A glutamine in a helical stretch of Rpo5, a subunit of archaeal DNA-directed RNA polymerase, is the landmark of this binding site. Its side chain and backbone both offer hydrogen bonds, and close by lie a nonpolar patch of isoleucine, leucine and proline, several tyrosines and a scattering of positive charges. The binder is an antibody Fv, made of a heavy and a light variable domain.

Target sequence: MAAKKEFDIFTHELVPEHRILSEEEKEELLRKYRIKISQLPQIKASDPAVVALGAKPGDVLEIKRKSPTAGYYYYYRLVVED

Starting design: VH: QVQLQESGPGLVKPSETLSLTCTVSGFSVNSDFWHWVRQAPGKGLEWLGVIFPNGDTSYNTPFTSRLTISVDTSKNQFSLKLSSVTAADTAVYYCARGDMFPFEHWGQGTLVTVSS VL: EIVLTQSPDFQSVTPKEKVTITCRASQSVRNSLHWYQQKPDQSPKLLIKHVNVLQSGIPSRFSGSGSGTDFTLTINSLEAEDAATYYCQQSYTLEETFGQGTKLEIK

Predicted structure:
């Protein structure tokens, strides 16, 4: 896990966009994949992206990645305590 | 760099348990989805199952009664046990890392032959 | 359960030709469709993720398209090293599935 932040990491082009899912979006994600929230890949509450976003343990982040071919894809992380 | 390496016996007798271990380096086993996939000689890829960061597992339906996937966080490893094997279980077994979904990193594969 | 059906099963192709491989899902997988290349005696290698996102290090002659149930992998100007078996894979559901594979050989 790379900690690379002394400034707002979300304005840097090489850093993927992060946002906090709403409760409705979280429920839909879990229903779609038939998984529990505890089964999601995790990110520590101390991670600079989590801190900058103001996310708390229990939040689910959506991470948007831009490709060299101008497509996008998403992946998800559950914020957990350190 | 994430690296995956399968290890275990290459020959297993019918009715016994096939047991493999995947050693992970460059990433923590408790931070992502870890999969087993196999490929019988001359056949396509068959997903077997996944272990989640919290230790839960999910198995492909035909294997639910015979398959166990587990993790050893102190060794940064995850393992496969397939019980009651037959010749139909002869295959190359791959471990793989998914960042949730697509398998971006694969082990080299290890052939397991089920024979007397 | 989502079944992925590829076409064709096998194709003999000439270098420099455009090659198209299709993958049809039995129900919508939205954009959760990925493509792998596997050469003899090697592990599968991720080519394209999420329909059209080319994996780092993969030549630009590879591209992907489609949505929902119908997907296409395209190789523009085939190279000899592209002879391999290609698989689609869906990750829309946790019980992930692969297509049966498409083998490309050089004439």
């Amino acid at each position: 896990m790379a900690a690379k932040k002394e400034f707002d990491i979300f304005t840097h082009e090489l850093v993927p966009e992060h946002r906090i899912l709403s409760e409705e979006e979280k429920e839909e994600l879990l229903r779609k994949y038939r998984i529990k929230i505890s089964q999601l890949p995790q990110i520590k509450a101390s991670d600079p992206a989590v801190v900058a976003l103001g996310a708390k343990p229990g939040d689910v982040l959506e991470i948007k990645r831009k490709s060299p071919t101008a497509g996008y894809y998403y992946y998800y992380r559950l914020v957990v305590e350190d | 760099q994430v690296q995956l390496q399968e290890s275990g016996p290459g020959l297993v007798k019918p009715s016994e348990t096939l047991s493999l271990t995947c050693t992970v380096s460059g990433f923590s086993v408790n931070s992502d989805f870890w999969h087993w996939v196999r490929q019988a000689p001359g056949k396509g890829l068959e997903w077997l199952g996944v272990i989640f960061p919290n230790g839960d597992t999910s198995y492909n339906t035909p294997f639910t009664s015979r398959l166990t996937i587990s993790v050893d966080t102190s060794k940064n490893q995850f393992s496969l046990k397939l019980s009651s094997v037959t010749a139909a279980d002869t295959a190359v077994y791959y471990c793989a890392r998914g960042d949730m979904f697509p398998f971006e990193h694969w082990g080299q594969g290890t052939l397991v032959t089920v024979s007397s | 359960e989502i079944v992925l059906t590829q076409s064709p099963d096998f194709q003999s192709v000439t270098p420099k030709e455009k090659v198209t491989i299709t993958c049809r899902a039995s129900q919508s997988v939205r954009n959760s469709l990925h493509w792998y290349q596997q050469k003899p005696d090697q592990s599968p290698k991720l080519l394209i993720k999420h329909v059209n996102v080319l994996q780092s290090g993969i030549p630009s002659r590879f591209s992907g398209s489609g949505s929902g149930t119908d997907f296409t992998l395209t190789i523009n100007s085939l190279e000899a090293e592209d002879a391999a078996t290609y698989y689609c894979q869906q990750s829309y559901t946790l019980e992930e599935t692969f297509g049966q594979g498409t083998k490309l050989e050089i004439k």

Binder residues carry the prefix H: for the heavy chain or L: for the light chain, and target residues have none. Numbering runs sequentially along each chain and follows no antibody scheme. All structures and binding effects described here are computed predictions, not laboratory measurements.

In the starting model, the glutamine, Gln39, meets H:Phe52, H:Asn54 and H:Asp56 of the CDR-H2 loop. H:Phe33 and H:Met100 cover Leu40 and Pro41, H:Asp99 forms a salt bridge with Arg77, and the light chain reaches Lys32, Ile35 and Tyr73.

Trial 1 changes H:Phe33 to Leu and H:Phe101 to Val, and the variant is predicted to bind more weakly than the start. H:Phe33, in CDR-H1, rests on Leu40 and Pro41, while H:Phe101, in CDR-H3, only grazes Tyr33. Smaller side chains may cover this surface less well, but the variant cannot be placed reliably on the target, so its contacts are unknown.

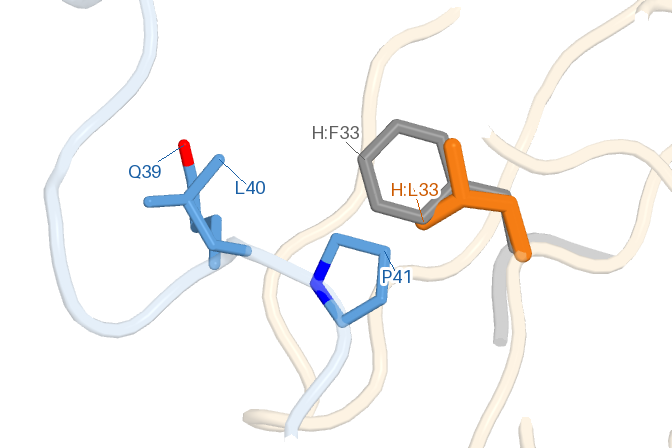
H:Phe33 to Leu, overlaid on the earlier pose near Gln39, Leu40 and Pro41, with the old side chain gray, the new one orange and target residues blue. Dashes in these pictures mark polar contacts in a single prediction; some don't hold up in repeat predictions, and the text doesn't count them.

In trial 2, L:His50 to Met is computed to be unfavorable. The histidine, in CDR-L2, lies against Tyr73. No dependable pose emerges with methionine, though a flexible chain plausibly suits the tyrosine less than a flat ring does.

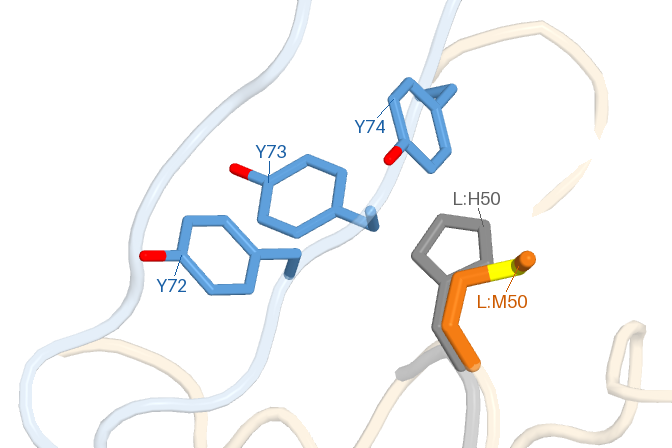
L:His50 to Met, overlaid on the earlier pose near Tyr72, Tyr73 and Tyr74.

Trial 3 pairs H:Asn54 to His with L:Leu54 to His, and predicted binding weakens. The asparagine hydrogen bonds to Ser38, including its backbone, and touches Gln39, whereas the CDR-L2 leucine has no steady target contact. A bulkier ring may disturb those bonds, but the new pose is uncertain and either substitution could be responsible.

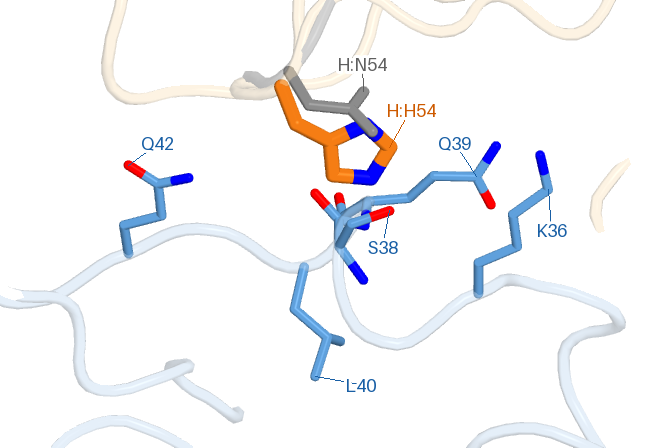
H:Asn54 to His, overlaid on the earlier pose near Ser38, Gln39 and their neighbors.

Trial 4 makes the single substitution H:Asn54 to Gly, which is computed to be unfavorable. The complex is again poorly defined. Glycine has no side chain to offer Ser38 or Gln39, so the result suggests that the small amide is useful here.

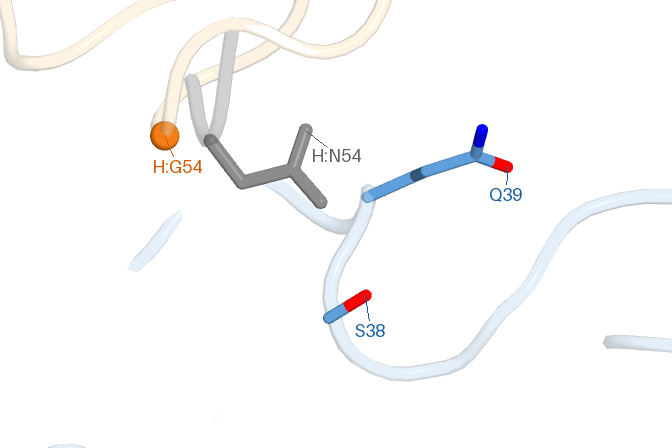
H:Asn54 to Gly, overlaid on the earlier pose near Ser38 and Gln39.

With H:Ser31 to Glu and L:Arg30 to Ser, the variant of trial 5 is predicted to bind more weakly. The original serine, in CDR-H1, just brushes Pro41, and the CDR-L1 arginine sits near the like charge of Lys32. Removing that repulsion might be expected to help, so the old contacts do not explain the result, and the new ones are unresolved.

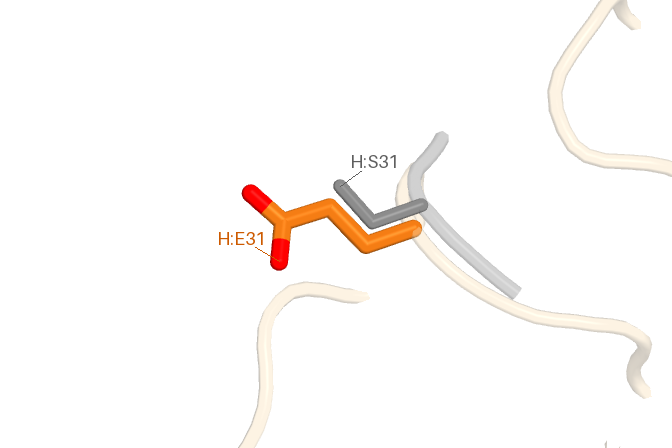
H:Ser31 to Glu, with no target residue near enough to be drawn.

Trial 6 changes H:Phe52 to Thr and H:Asp56 to Asn, a combination computed to be unfavorable. The phenylalanine lies against Ile35 and Gln39, and the aspartate forms a salt bridge with Lys36 and a hydrogen bond with Gln39. The variant has no trustworthy pose, but the loss of either the ring or the charge could account for the decline.

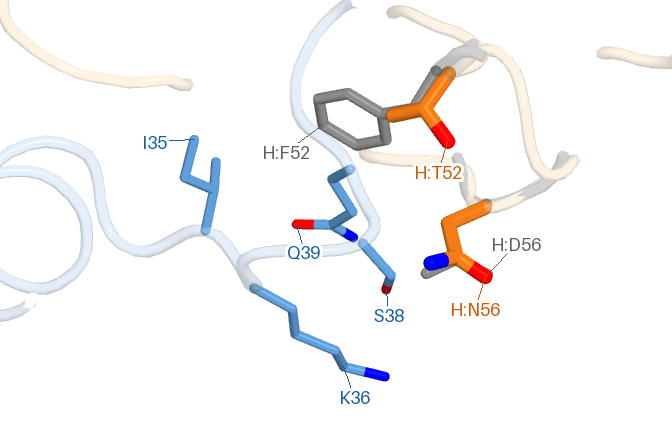
H:Phe52 to Thr and H:Asp56 to Asn, overlaid on the earlier pose near Ile35, Lys36, Ser38 and Gln39.

In trial 7, H:Phe52 to Asn and L:Tyr92 to Trp give weaker predicted binding. The first puts a small polar group where a ring covered Ile35, and the second enlarges the CDR-L3 ring that leans on Lys32. Lost packing and crowding are both possible, and the model is too uncertain to distinguish them.

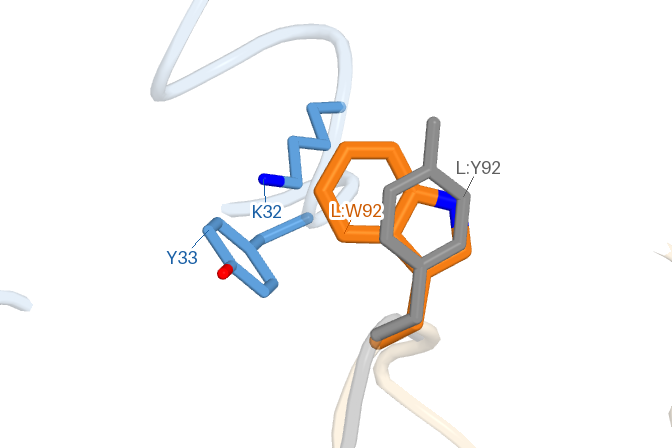
L:Tyr92 to Trp, overlaid on the earlier pose near Lys32 and Tyr33.

Trial 8 combines H:Phe52 to Ser with H:Asp56 to Asn and is computed to be unfavorable. As in trial 6, the ring beside Ile35 and the charge facing Lys36 disappear together, leaving no reliable pose. Neither trial separates the two effects.

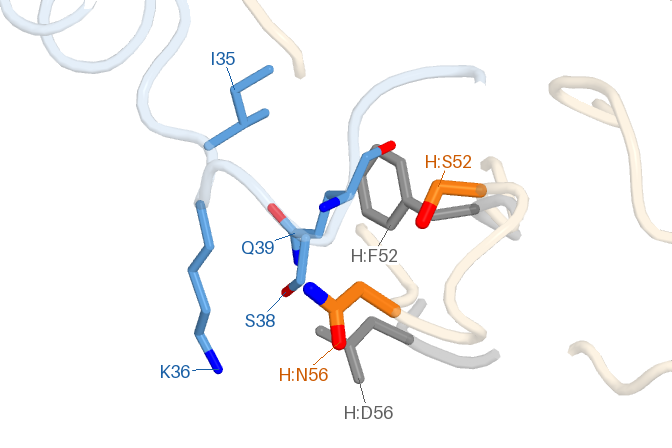
H:Phe52 to Ser and H:Asp56 to Asn, overlaid on the earlier pose near Ile35, Lys36, Ser38 and Gln39.

Trial 9 changes H:Phe33 to Trp, and the variant is predicted to bind far more tightly. Where phenylalanine touches Leu40 and Pro41, tryptophan spans Ile35 and Pro41 and hydrogen bonds to the backbone of Gln39. The indole probably suits this spot because it combines a broad nonpolar face with an NH donor that phenylalanine lacks.

Neighboring contacts also shift. H:Ser31 gains a backbone-to-backbone hydrogen bond with Gln42, and H:Pro53 settles against Gln39 and Gln42, although H:Asn54 loses its bond to the Ser38 backbone. This variant replaces the start as the best design so far.

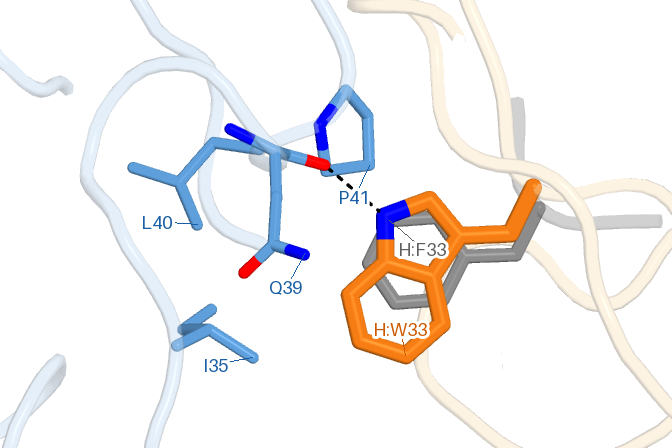
H:Phe33 to Trp, with Ile35, Gln39, Leu40 and Pro41.

In trial 10, H:Pro53 to Leu and L:Leu94 to Glu are computed to be strongly unfavorable against that design. The CDR-H2 proline fits against Gln39, Leu40 and Gln42, and the CDR-L3 leucine touches Ile35. The variant cannot be positioned with confidence, but loosening the loop or placing a charge beside isoleucine could each be costly.

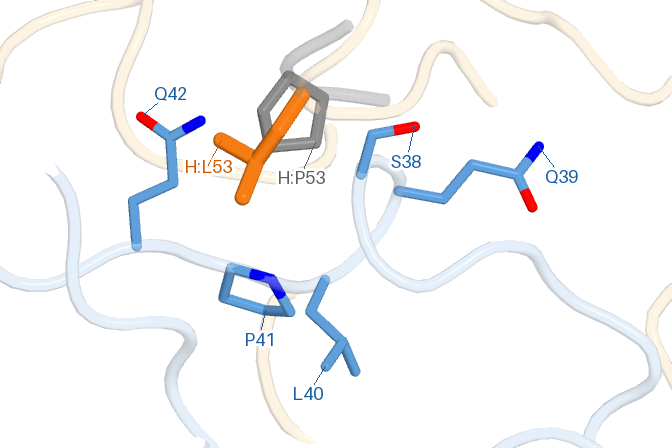
H:Pro53 to Leu, overlaid on the earlier pose near Ser38 through Gln42.

Trial 11 introduces H:Asn54 to Phe and H:Glu104 to Val, and the design is predicted to bind far more weakly. Phenylalanine still touches Ser38 but gives up the hydrogen bond to it and the contact with Gln39. In CDR-H3, valine loses the glutamate's hydrogen bond to Tyr75, and elsewhere H:Pro53 leaves Leu40. Trading polar partners for nonpolar ones is a likely cause.

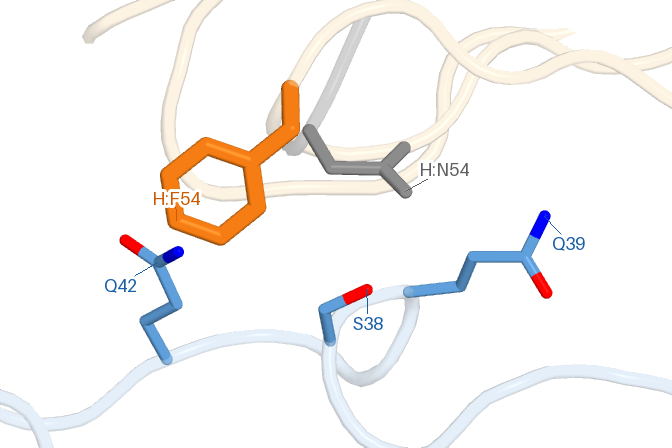
H:Asn54 to Phe, with Ser38, Gln39 and Gln42.

For trial 12, H:Asp56 to Gly and H:Glu104 to Asp are computed to be strongly unfavorable. Glycine loses both the Lys36 salt bridge and the Gln39 hydrogen bond. The new aspartate keeps its charge but, being shorter, apparently cannot reach Tyr75. H:Pro53 again parts from Leu40, and the share of each loss is unknown.

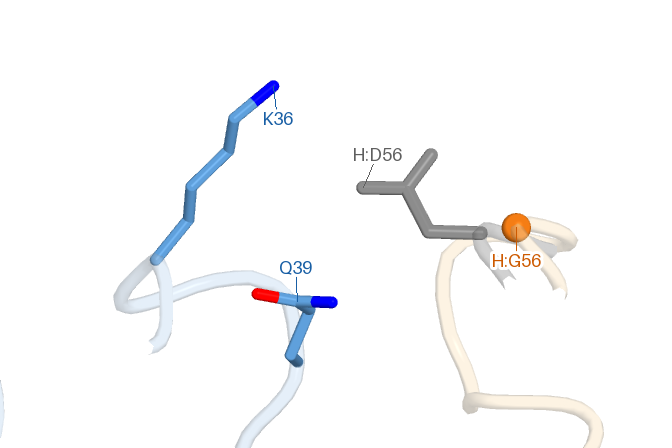
H:Asp56 to Gly, with Lys36 and Gln39.

Trial 13 tests H:Ser31 to Glu alone, and predicted binding is essentially unchanged. Glutamate keeps the backbone bond to Gln42, packs against that residue and adds a salt bridge with Lys44, while L:Leu94 slips off Ile35. That loss, or the cost of stripping water from the charges, may cancel the gain. The substitution is not kept.

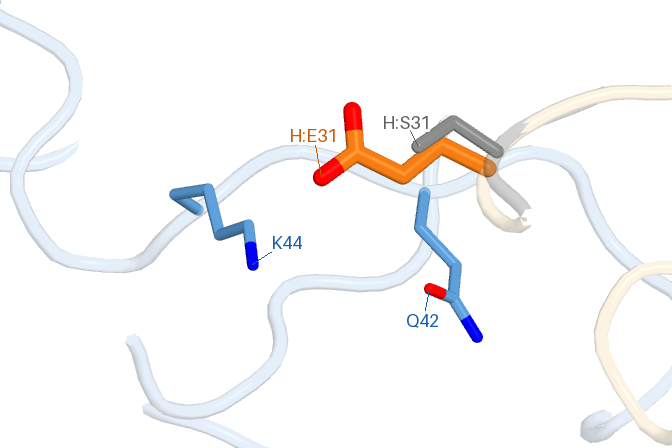
H:Ser31 to Glu, with Gln42 and Lys44.

With H:Ser31 to Arg and H:Phe101 to His, the variant of trial 14 is predicted to bind more tightly. Arginine retains the backbone bond, adds a further hydrogen bond to Gln42 and lies along Gln42 and Lys44, which may outweigh its nearness to the lysine's positive charge. Histidine rests on Tyr33 as phenylalanine does, and L:Leu54 gains a backbone hydrogen bond to Thr69. The credit cannot be divided, and both substitutions pass into the best design so far.

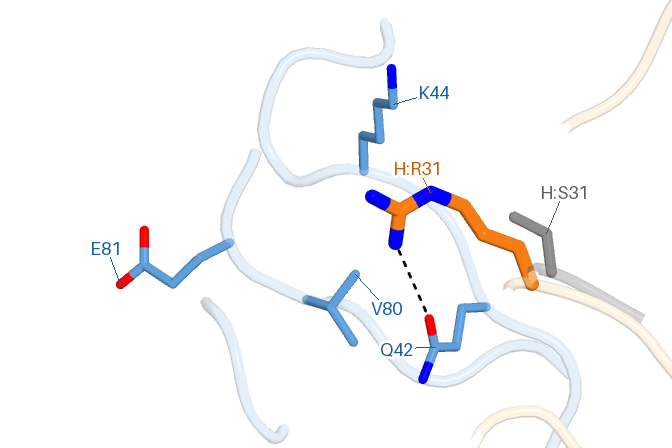
H:Ser31 to Arg, with Gln42, Lys44, Val80 and Glu81.

Trial 15 changes H:Arg31 to Glu and H:His101 to Pro, and is computed to be unfavorable. Glutamate turns the repulsion with Lys44 into a salt bridge, but loses arginine's packing and its extra bond to Gln42. Proline gives up the Tyr33 contact and may strain CDR-H3. Better charge pairing appears insufficient to offset these changes.

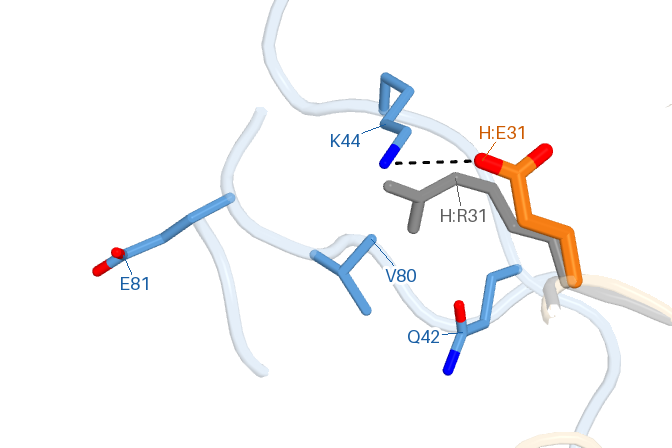
H:Arg31 to Glu, with Gln42, Lys44, Val80 and Glu81.

In trial 16, H:His101 to Phe and H:Pro102 to Glu are computed to be favorable. The restored phenylalanine reaches Tyr75 and Tyr76 as well as Tyr33. Glutamate, replacing a proline with no steady contact, packs against Tyr75 and hydrogen bonds to it. L:His50 also gains a bond to Tyr75, while L:Arg30 comes up against the like-charged Lys32 and L:Leu54 leaves Thr69. Removing proline may let CDR-H3 settle among the tyrosines, though neither substitution is tested alone. Both are kept.

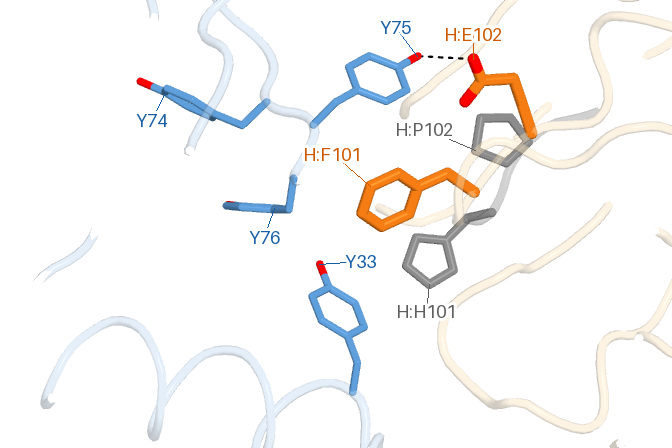
H:His101 to Phe and H:Pro102 to Glu, with Tyr33, Tyr74, Tyr75 and Tyr76.

The design from trial 16 is the best overall. It differs from the start by H:Ser31 to Arg, H:Phe33 to Trp and H:Pro102 to Glu, and is predicted to bind far more tightly, with a confidently modelled interface.

Final design: VH: QVQLQESGPGLVKPSETLSLTCTVSGFSVNRDWWHWVRQAPGKGLEWLGVIFPNGDTSYNTPFTSRLTISVDTSKNQFSLKLSSVTAADTAVYYCARGDMFEFEHWGQGTLVTVSS VL: EIVLTQSPDFQSVTPKEKVTITCRASQSVRNSLHWYQQKPDQSPKLLIKHVNVLQSGIPSRFSGSGSGTDFTLTINSLEAEDAATYYCQQSYTLEETFGQGTKLEIK

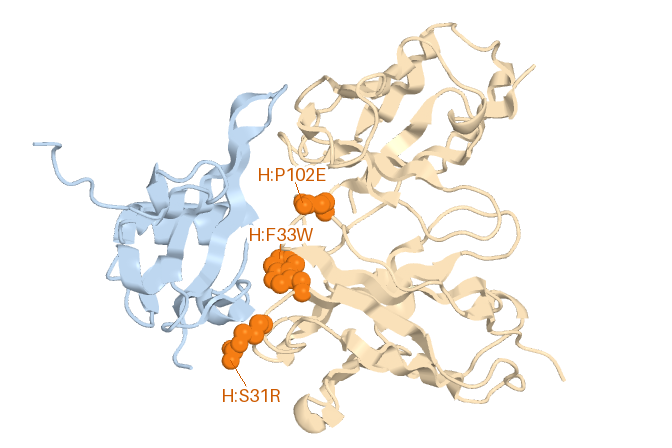
The whole final complex, with the target pale blue, the binder pale orange and side chains that differ from the start as orange spheres.

Against this target, the predictions most clearly favor tryptophan at H:33, covering Ile35 and Pro41 while bonding to the Gln39 backbone. In CDR-H2 they favor a small amide at H:54 for Ser38 and, on the evidence of paired substitutions, an aromatic ring at H:52, proline at H:53 and an acid at H:56 for Lys36. Arginine at H:31 appears to suit Gln42, although it too is tested only in company.

At the tyrosines, the favored design offers rings at H:101 and L:50 and a glutamate at H:102 to bond with Tyr75. Nonpolar H:Met100 and the salt bridge from H:Asp99 to Arg77 also belong to the interface but are never varied. The predictions argue against shrinking the contacting aromatic residues, removing the polar side chains of CDR-H2, or assuming that an added salt bridge to Lys44 is enough to improve a design.